Engineer: The target is a DUF1937 family protein: MTVVSTLTKPLVGLKAAYNVIYLACPYTDPNPSVRKSRFEAATIAAADLIRQGRIVYSPITMTHPIDMVLAGAANTLGSDYWVTFDEAFMVMCSEIVVLKVDGWEKSRGIAREIAYFKKLGKPISYISPNHLAK

The starting antibody Fv, numbered sequentially along each chain, is: VH: QVHLVQSGAEVKKPGASVKVSCKASGYTFTNYFIHWVRQAPGQRLEWMGWILFANGETRYSQKFQDRVTITRDTSASTAYMELSSLRSEDTAVYYCALDPDEDGALVKDIWGQGTMVTVSS VL: DIVMTQSPDSLAVSLGERATINCKSSQNLYDSDLGQNLLAWYQQKPGQPPKLLFYWASTRHSGVPDRFSGSGSGTDFTLTISSLQAEDVAVYYCHQDLQAPYTFGGGTKVEIK

This is the structural model for those sequences.
Amino acid sequence: MTVVSTLTKPLVGLKAAYNVIYLACPYTDPNPSVRKSRFEAATIAAADLIRQGRIVYSPITMTHPIDMVLAGAANTLGSDYWVTFDEAFMVMCSEIVVLKVDGWEKSRGIAREIAYFKKLGKPISYISPNHLAK
Amino acid sequence: QVHLVQSGAEVKKPGASVKVSCKASGYTFTNYFIHWVRQAPGQRLEWMGWILFANGETRYSQKFQDRVTITRDTSASTAYMELSSLRSEDTAVYYCALDPDEDGALVKDIWGQGTMVTVSS
Amino acid sequence: DIVMTQSPDSLAVSLGERATINCKSSQNLYDSDLGQNLLAWYQQKPGQPPKLLFYWASTRHSGVPDRFSGSGSGTDFTLTISSLQAEDVAVYYCHQDLQAPYTFGGGTKVEIK
């Protein structure tokens, strides 16, 4: 079978350079209620940033529903897969916003993401979940 | 497990260029910084630059930025460092290094064996 | 550039005795975004590449023997070998990962007395 790809330069030709936020939030926890709470907090934060006119990639907003679907198949994707998946999007983002849910300081995933953006010289900022309500 | 294999020793004349390769094997993730570091005989290690393997973005030490070019070939899992306008002071062992650790440290954990480059007339 | 200064330049220690290596940086190595001091320690034996011992000043890399410890913060850091063994004869380097150019110390050569 032959795979044919068409190379395009869609965003370069649009004039507007996209500033895409990578919304970092810890997710992994043995307690599924904590994972659900983190998914909900990240999704509310993403929605609020979108209402402010920002373009946002929220990894766990995508990851959590997919994990729920796959859990019914008795096979879930591990954190190693999602790291690779998110790395593809992370390199396309212009800044990181860290959502400070409980436990964010001890998350090695968050630490890796912060280190990535810092090494690339891209902006890092922090938001609290409490100001996202309403 | 990951290891890095570098190309063999090189002898060059002043004014020439050298291109050292660094091939990663056993590696399943691509979004790492591959660093180039050199060490002249009896001297400290000296960082030259990095490449982000996934997209080819580079950062160079200002000392080398006019003479060094770091590239990669994703299909060969290989990074390259080219140093031009060689002089005797460029005689050194050249290392590549990366961090395959998912713990978030992004430190130079895995090192290639080193490539000796000798610049002499 | 961040200057990394090691002391002593060389150190001779009897087997089983403590070896202490100091590293001082010209700038504070604490990164508030990561909550860590971005200081690493490497061991290098003749003809070999450097081997990572510690990162974040005090976090042990896997496989590093318990007799090694890393400590310090800000601008002052220490690598300690609590009971020197023959295989610990090497040159030890501190290294900062805070900002490019990522710089190394001048090294401390550790020998058996």

Analyst: All structures and outcomes here are computed predictions, and none is a measurement.

Engineer: What happens with isoleucine in place of heavy Lys108 and lysine in place of light Gly35?

Analyst: Neither original residue keeps a steady hold on the target. The variant ranks higher and becomes the working design. Light Lys35 forms a salt bridge with target Glu105, heavy Ile108 makes no lasting contact, and the heavy Asn31 backbone gains a hydrogen bond to target Glu87. The new charge pair plausibly helps, though neither mutation is tested alone.

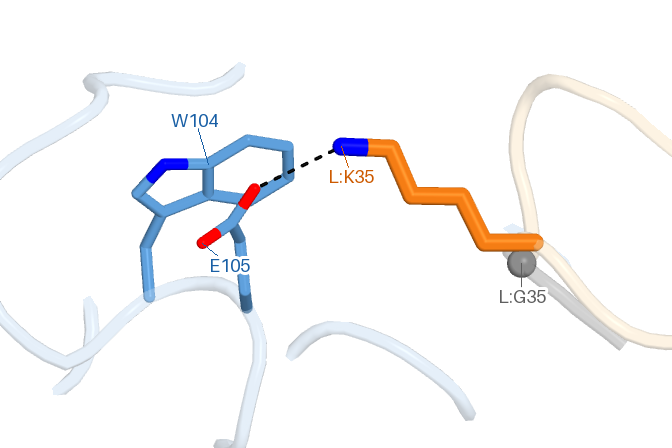
Lysine in place of light Gly35 beside target Trp104 and Glu105, with the old residue gray, the new orange and the target blue. Only one of the repeated predictions is pictured each time, with dashes for its possible hydrogen bonds; a bond that most other predictions lack is treated as absent in the text.

Engineer: And valine in place of heavy Gly104, with tyrosine in place of heavy Leu106?

Analyst: The glycine shares a backbone hydrogen bond with target Arg112, and the leucine rests against target Ala115, Tyr116 and Lys119. The ranking holds level, so the working design stays. Tyrosine covers target Arg112, Ala115 and Tyr116, while valine has no stable contact. Salt bridges to target Arg108 and Lys119 disappear, perhaps offset by a new hydrogen bond from the heavy Glu102 backbone to target Arg112.

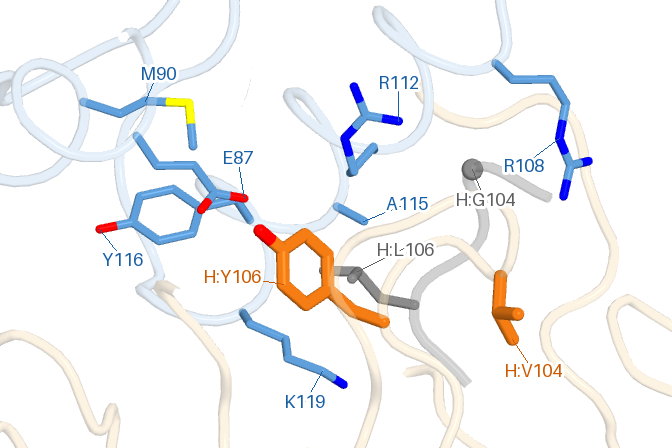
Tyrosine in place of heavy Leu106 and valine in place of heavy Gly104, near target Arg112, Ala115 and Tyr116.

Engineer: What about isoleucine in place of light Asp31 and tyrosine in place of light Asp33?

Analyst: Both aspartates form salt bridges with target Lys118, and light Asp33 also touches target Ile124 and hydrogen-bonds to target Tyr126. The modelled interface deteriorates sharply. No reliable pose emerges, possibly because neither replacement can balance the lysine's positive charge.

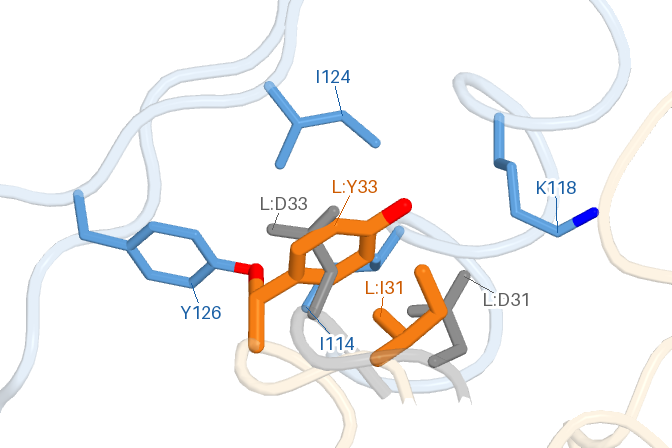
Tyrosine in place of light Asp33 and isoleucine in place of light Asp31, near target Lys118, Ile124 and Tyr126.

Engineer: How about valine in place of heavy Asn31 and aspartate in place of heavy Phe33?

Analyst: The asparagine hydrogen-bonds with target Glu87 and touches target Tyr116; the phenylalanine lies against target Tyr116, Lys119 and Leu120. This variant ranks far lower. Valine meets target Glu87 without hydrogen bonds, and aspartate pairs with target Lys119. Nearby packing on target Tyr116 and Leu120 also goes, suggesting that a salt bridge cannot make up for the lost nonpolar cover and hydrogen bonds.

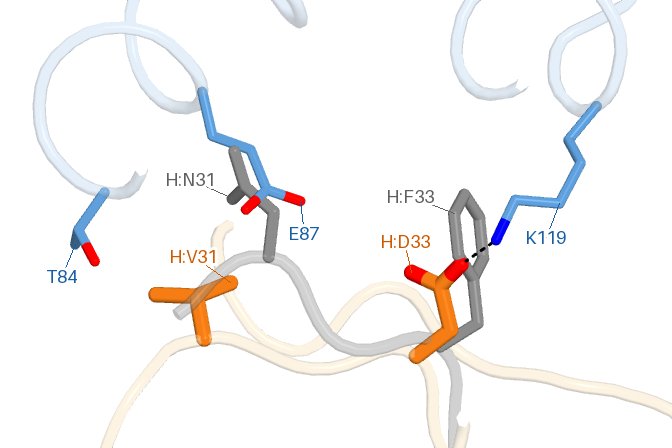
Valine in place of heavy Asn31 and aspartate in place of heavy Phe33, near target Glu87 and Lys119, with the old binder overlaid on the new pose.

Engineer: Suppose we put threonine in place of heavy Asp103 and phenylalanine in place of light Leu34?

Analyst: The aspartate makes a salt bridge with target Arg108, and the leucine nestles against target Ala111, Ile114, Ala115 and Lys118. The result ranks much lower. Phenylalanine keeps the same neighbours, but threonine only grazes the arginine, and heavy Asp99 loses its bridge to target Lys119. Lost charge pairing may be responsible, as may the bulkier ring.

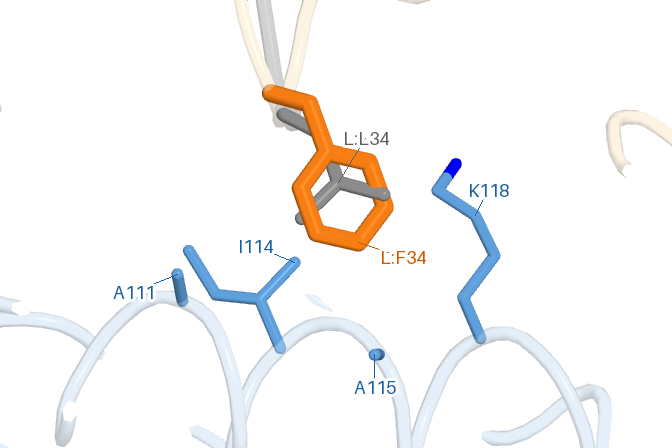
Phenylalanine in place of light Leu34, beside target Ala111, Ile114, Ala115 and Lys118.

Engineer: What comes of valine in place of heavy Thr30 and leucine in place of heavy Tyr32?

Analyst: The threonine skims target Thr84 and Glu87, while the tyrosine has no regular partner in this design. The modelled interface is about as good as before, and neither mutation is kept. Valine reaches target Ala88 and leucine stays unengaged. That added packing may balance the loss of the heavy Asn31 backbone bond to target Glu87.

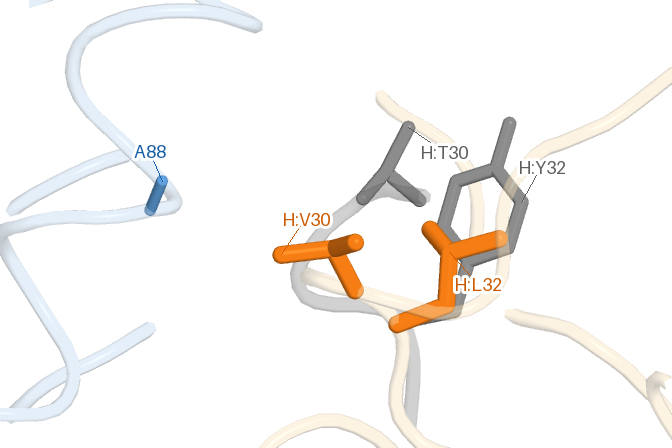
Valine in place of heavy Thr30 and leucine in place of heavy Tyr32, with target Ala88 and the old binder overlaid on the new pose.

Engineer: And arginine in place of heavy Gly104, with isoleucine in place of light Asp33?

Analyst: The glycine bonds to the backbone of target Arg112, and the aspartate engages target Lys118, Ile124 and Tyr126. This pair ranks far lower, with no trustworthy placement of the antibody. Isoleucine can supply neither the salt bridge nor the hydrogen bond, a likely cost, though arginine may also fit poorly.

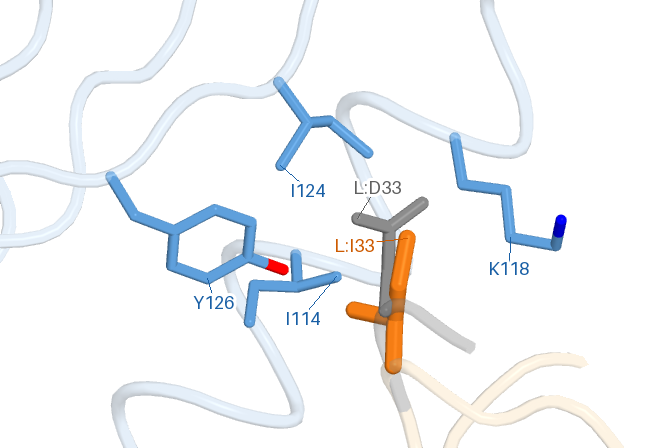
Isoleucine in place of light Asp33, near target Ile114, Lys118, Ile124 and Tyr126.

Engineer: What about glutamate in place of heavy Phe29 and glutamine in place of heavy Asp103?

Analyst: The phenylalanine brushes target Thr84, and the aspartate pairs with target Arg108. The modelled interface deteriorates greatly. Neither new residue holds a contact, and the pose shifts. Heavy Asp101 gains a bridge to target Lys119, but hydrogen bonds to target Glu87 and Arg112 are lost. Removing the charge at heavy position 103 is again a suspect, though again not isolated.

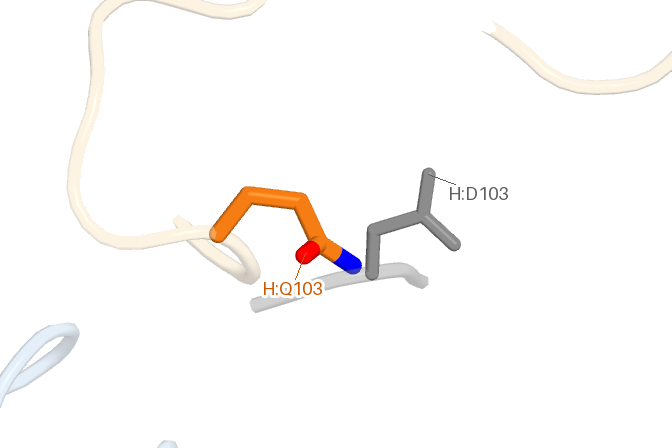
Glutamine in place of heavy Asp103, with the old binder overlaid on the new pose and no target residue near enough to draw.

Engineer: How do glutamate in place of heavy Asp99 and arginine in place of light Lys35 fare?

Analyst: The originals form salt bridges with target Lys119 and Glu105, respectively. The variant ranks about the same and is not adopted. Glutamate keeps its bridge, arginine merely packs against target Glu105, and backbone hydrogen bonds to target Glu87 and Arg112 drop out. Preserving both charges may explain the tolerance.

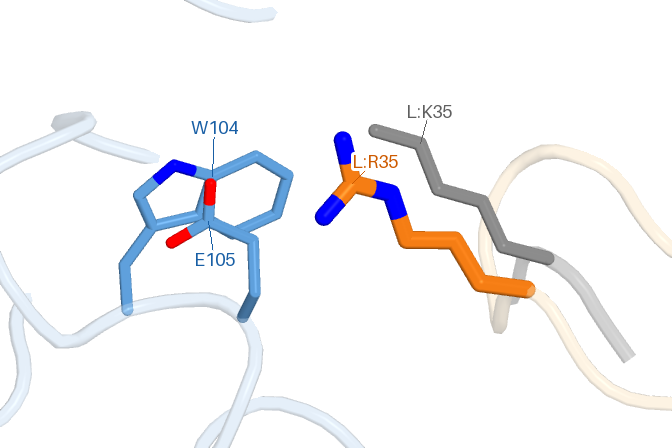
Arginine in place of light Lys35, beside target Trp104 and Glu105.

Engineer: And valine in place of heavy Leu106, with leucine in place of light Asp33?

Analyst: Heavy Leu106 covers target Ala115, Tyr116 and Lys119, and the aspartate bonds with target Lys118 and Tyr126. This ranks far below the working design, and its pose is too uncertain to read. Leucine resembles aspartate in shape but lacks its charge, which points to the lost polar bonds, although the shorter valine could contribute.

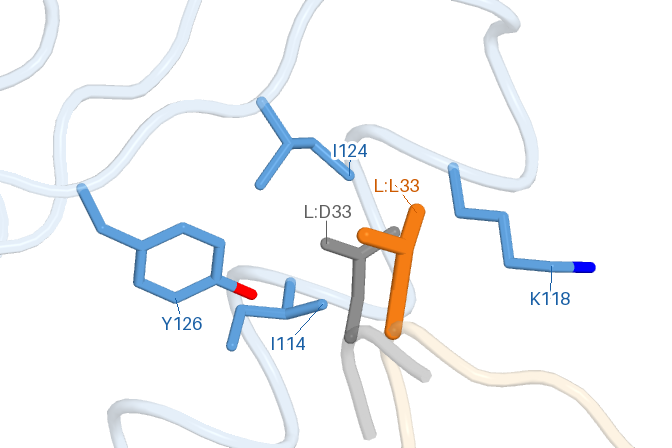
Leucine in place of light Asp33, near target Ile114, Lys118, Ile124 and Tyr126.

Engineer: What happens with phenylalanine in place of both heavy Asn31 and light Leu34?

Analyst: The asparagine hydrogen-bonds with target Glu87, and the leucine lies along the target helix from Ala111 to Lys118. The modelled interface deteriorates. Heavy Phe31 meets target Glu87, Met90 and Tyr116, while light Phe34 stays on the helix but loses target Ala111. Contacts with target Arg108, Arg112 and Leu120 are lost elsewhere, so one or both rings may disturb how the loops sit.

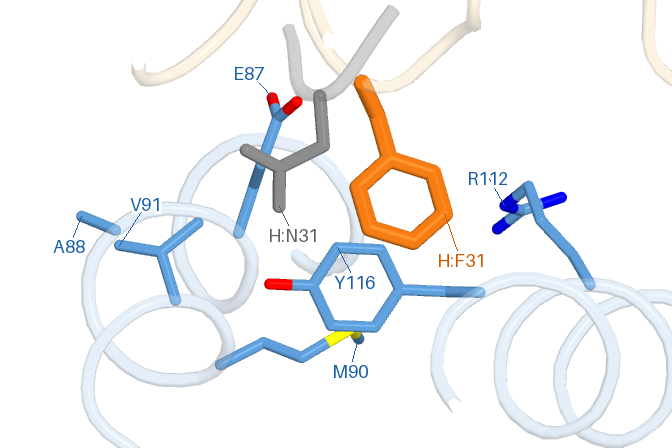
Phenylalanine in place of heavy Asn31, near target Glu87, Met90 and Tyr116.

Engineer: How about phenylalanine in place of heavy Trp50 and asparagine in place of heavy Arg59?

Analyst: The tryptophan presses on target Lys119 and Leu120, and the arginine lightly touches those and target Gly121. The ranking is essentially unchanged, so the working design stands. Phenylalanine retains target Lys119, which asparagine just reaches. Heavy Glu57 now packs against target Leu120 and pairs with target Lys122, perhaps compensating for the smaller ring and the lost bridge from heavy Asp99.

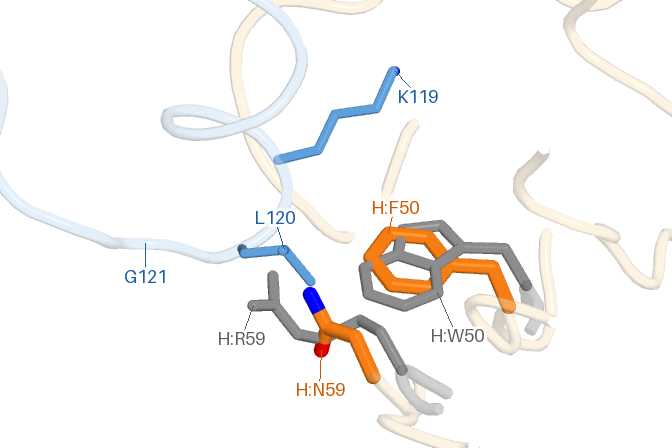
Phenylalanine in place of heavy Trp50 and asparagine in place of heavy Arg59, beside target Lys119, Leu120 and Gly121.

Engineer: What of glycine in place of light Asp31 and histidine in place of light Tyr102?

Analyst: The aspartate forms a salt bridge with target Lys118, and the tyrosine grazes target Lys119. The modelled interface deteriorates severely, leaving no dependable pose. Losing an acid beside target Lys118 is a likely cause, even with light Asp33 present, but histidine may share the blame.

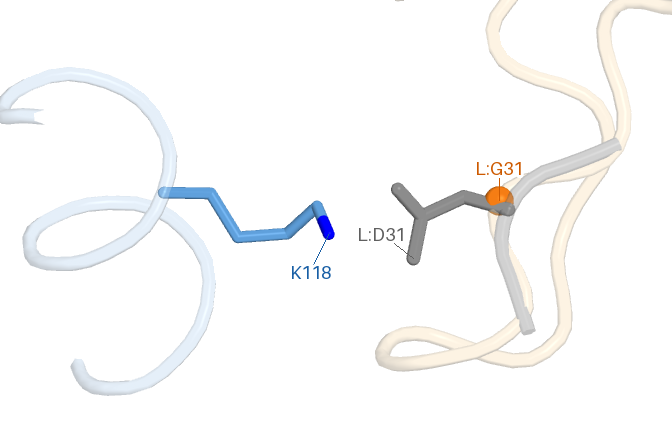
Glycine in place of light Asp31, beside target Lys118, with the variant overlaid on the earlier design's pose.

Engineer: And tyrosine in place of heavy Glu57, with proline in place of light Tyr102?

Analyst: The originals make only glancing contact, with target Leu120 and Lys119 respectively. The variant ranks lower. Neither replacement engages the target steadily, and such small contact changes do not explain the result. Proline might alter its loop's shape.

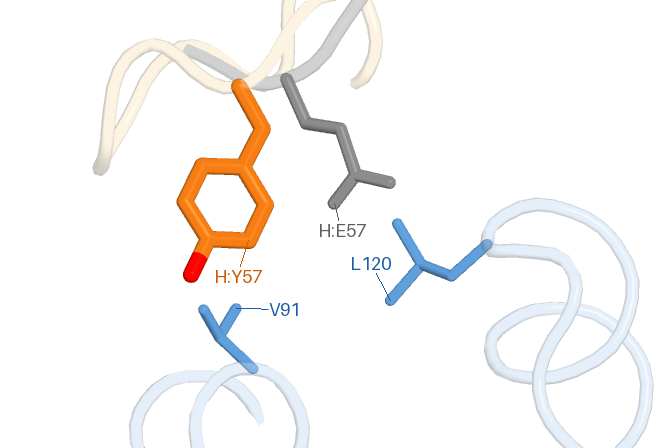
Tyrosine in place of heavy Glu57, with target Val91 and Leu120.

Engineer: What about phenylalanine in place of heavy Asn31 and asparagine in place of light Thr59?

Analyst: Heavy Asn31 bonds with target Glu87 and touches target Tyr116, while the threonine has no steady partner. The modelled interface improves, and this becomes the working design. Heavy Phe31 only brushes target Glu87, light Asn59 remains unengaged, and heavy Asp99 loses its salt bridge. However, heavy Tyr32 now packs against target Glu87 and Met90 and hydrogen-bonds to target Arg112. That rearrangement may supply the gain, but phenylalanine cannot take sole credit: paired with light Phe34, it ranks lower.

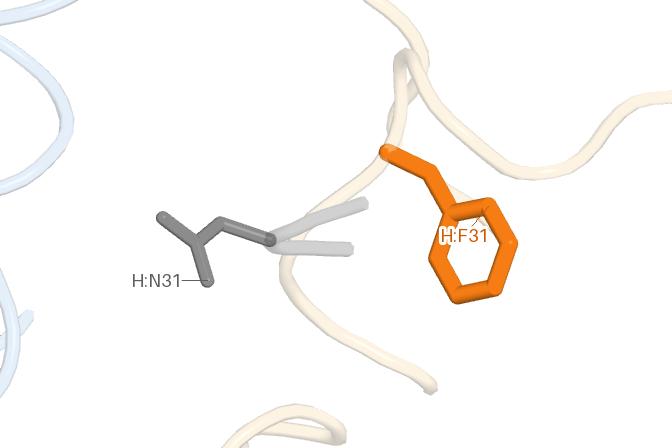
Phenylalanine in place of heavy Asn31, with the old binder overlaid on the new pose and no target residue near enough to draw.

Engineer: How do tyrosine in place of heavy Phe29 and glutamine in place of light Tyr102 fare?

Analyst: Heavy Phe29 now has no lasting contact, and light Tyr102 skims target Lys119. This ranks lower than the new working design. Heavy Tyr29 settles on target Thr84, and glutamine still only skims the lysine. Other contacts form with target Glu87 and Lys119, but heavy Tyr32 loses its newly gained interactions, which probably matter more.

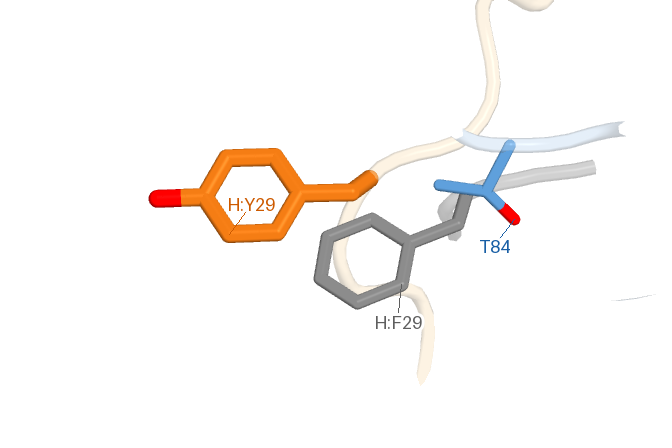
Tyrosine in place of heavy Phe29, beside target Thr84, with the old binder overlaid on the new pose.

Engineer: And alanine in place of heavy Tyr32, with tyrosine in place of heavy Leu106?

Analyst: Heavy Tyr32 sits among target Glu87, Met90, Arg112 and Tyr116, and the leucine covers target Ala115, Tyr116 and Lys119. The modelled interface deteriorates. Alanine holds no contact, heavy Tyr106 trades target Lys119 for Arg112, and heavy Phe31 picks up target Glu87 and Ala88. Since heavy Tyr106 is tolerated in an earlier pairing, losing the heavy Tyr32 ring is the likelier cause.

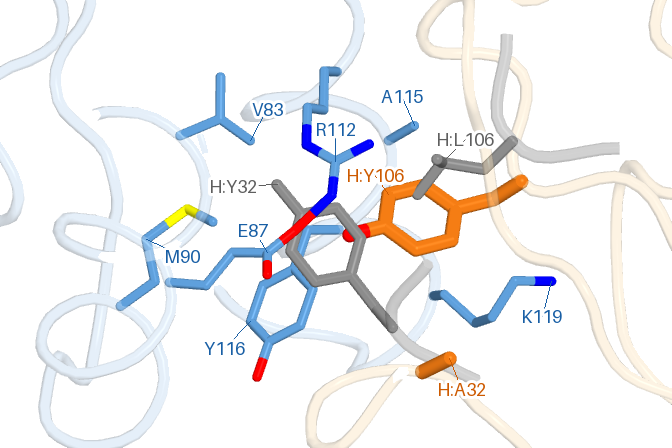
Tyrosine in place of heavy Leu106 and alanine in place of heavy Tyr32, near target Glu87, Met90, Arg112 and Tyr116.

Engineer: Which design is best overall?

Analyst: It carries heavy Phe31 and Ile108 with light Lys35 and Asn59. It ranks far higher than the start, and its interface is confidently predicted: VH: QVHLVQSGAEVKKPGASVKVSCKASGYTFTFYFIHWVRQAPGQRLEWMGWILFANGETRYSQKFQDRVTITRDTSASTAYMELSSLRSEDTAVYYCALDPDEDGALVIDIWGQGTMVTVSS VL: DIVMTQSPDSLAVSLGERATINCKSSQNLYDSDLKQNLLAWYQQKPGQPPKLLFYWASNRHSGVPDRFSGSGSGTDFTLTISSLQAEDVAVYYCHQDLQAPYTFGGGTKVEIK

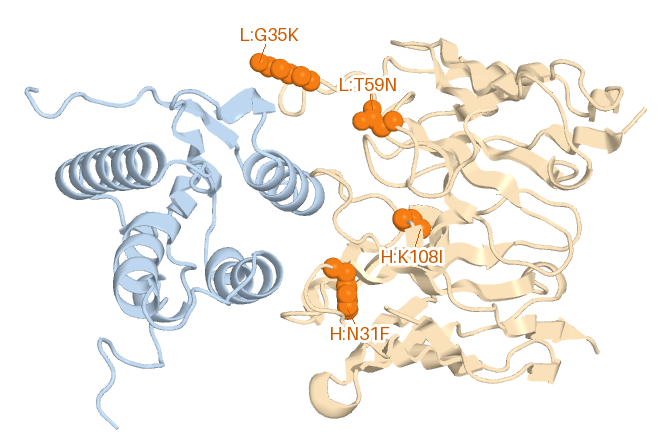
The whole final complex, with the target pale blue, the binder pale orange and side chains that differ from the start as orange spheres.

Engineer: What does this target want from a binder?

Analyst: The predictions favor acids facing its basic residues. Light Asp31 and Asp33 pair with target Lys118, heavy Asp101 with target Arg108 and Arg112, and light Asp97 with target Lys119. A positive side chain at light position 35 suits target Glu105.

They also favor nonpolar cover along the helices: light Leu34 and heavy Leu106 around target Ala115, and heavy Phe33, Trp50 and Leu52 around target Leu120. Heavy Tyr32 offers both a ring against target Met90 and a hydrogen bond to target Arg112.

The changes to avoid are removing the acid at light Asp31, light Asp33 or heavy Asp103, putting a charge at heavy Phe33, enlarging light Leu34, replacing light Tyr102, and trimming heavy Tyr32 once it is engaged. Each warning is inferred from paired mutations, and the most repeated one is to keep the acids beside target Lys118.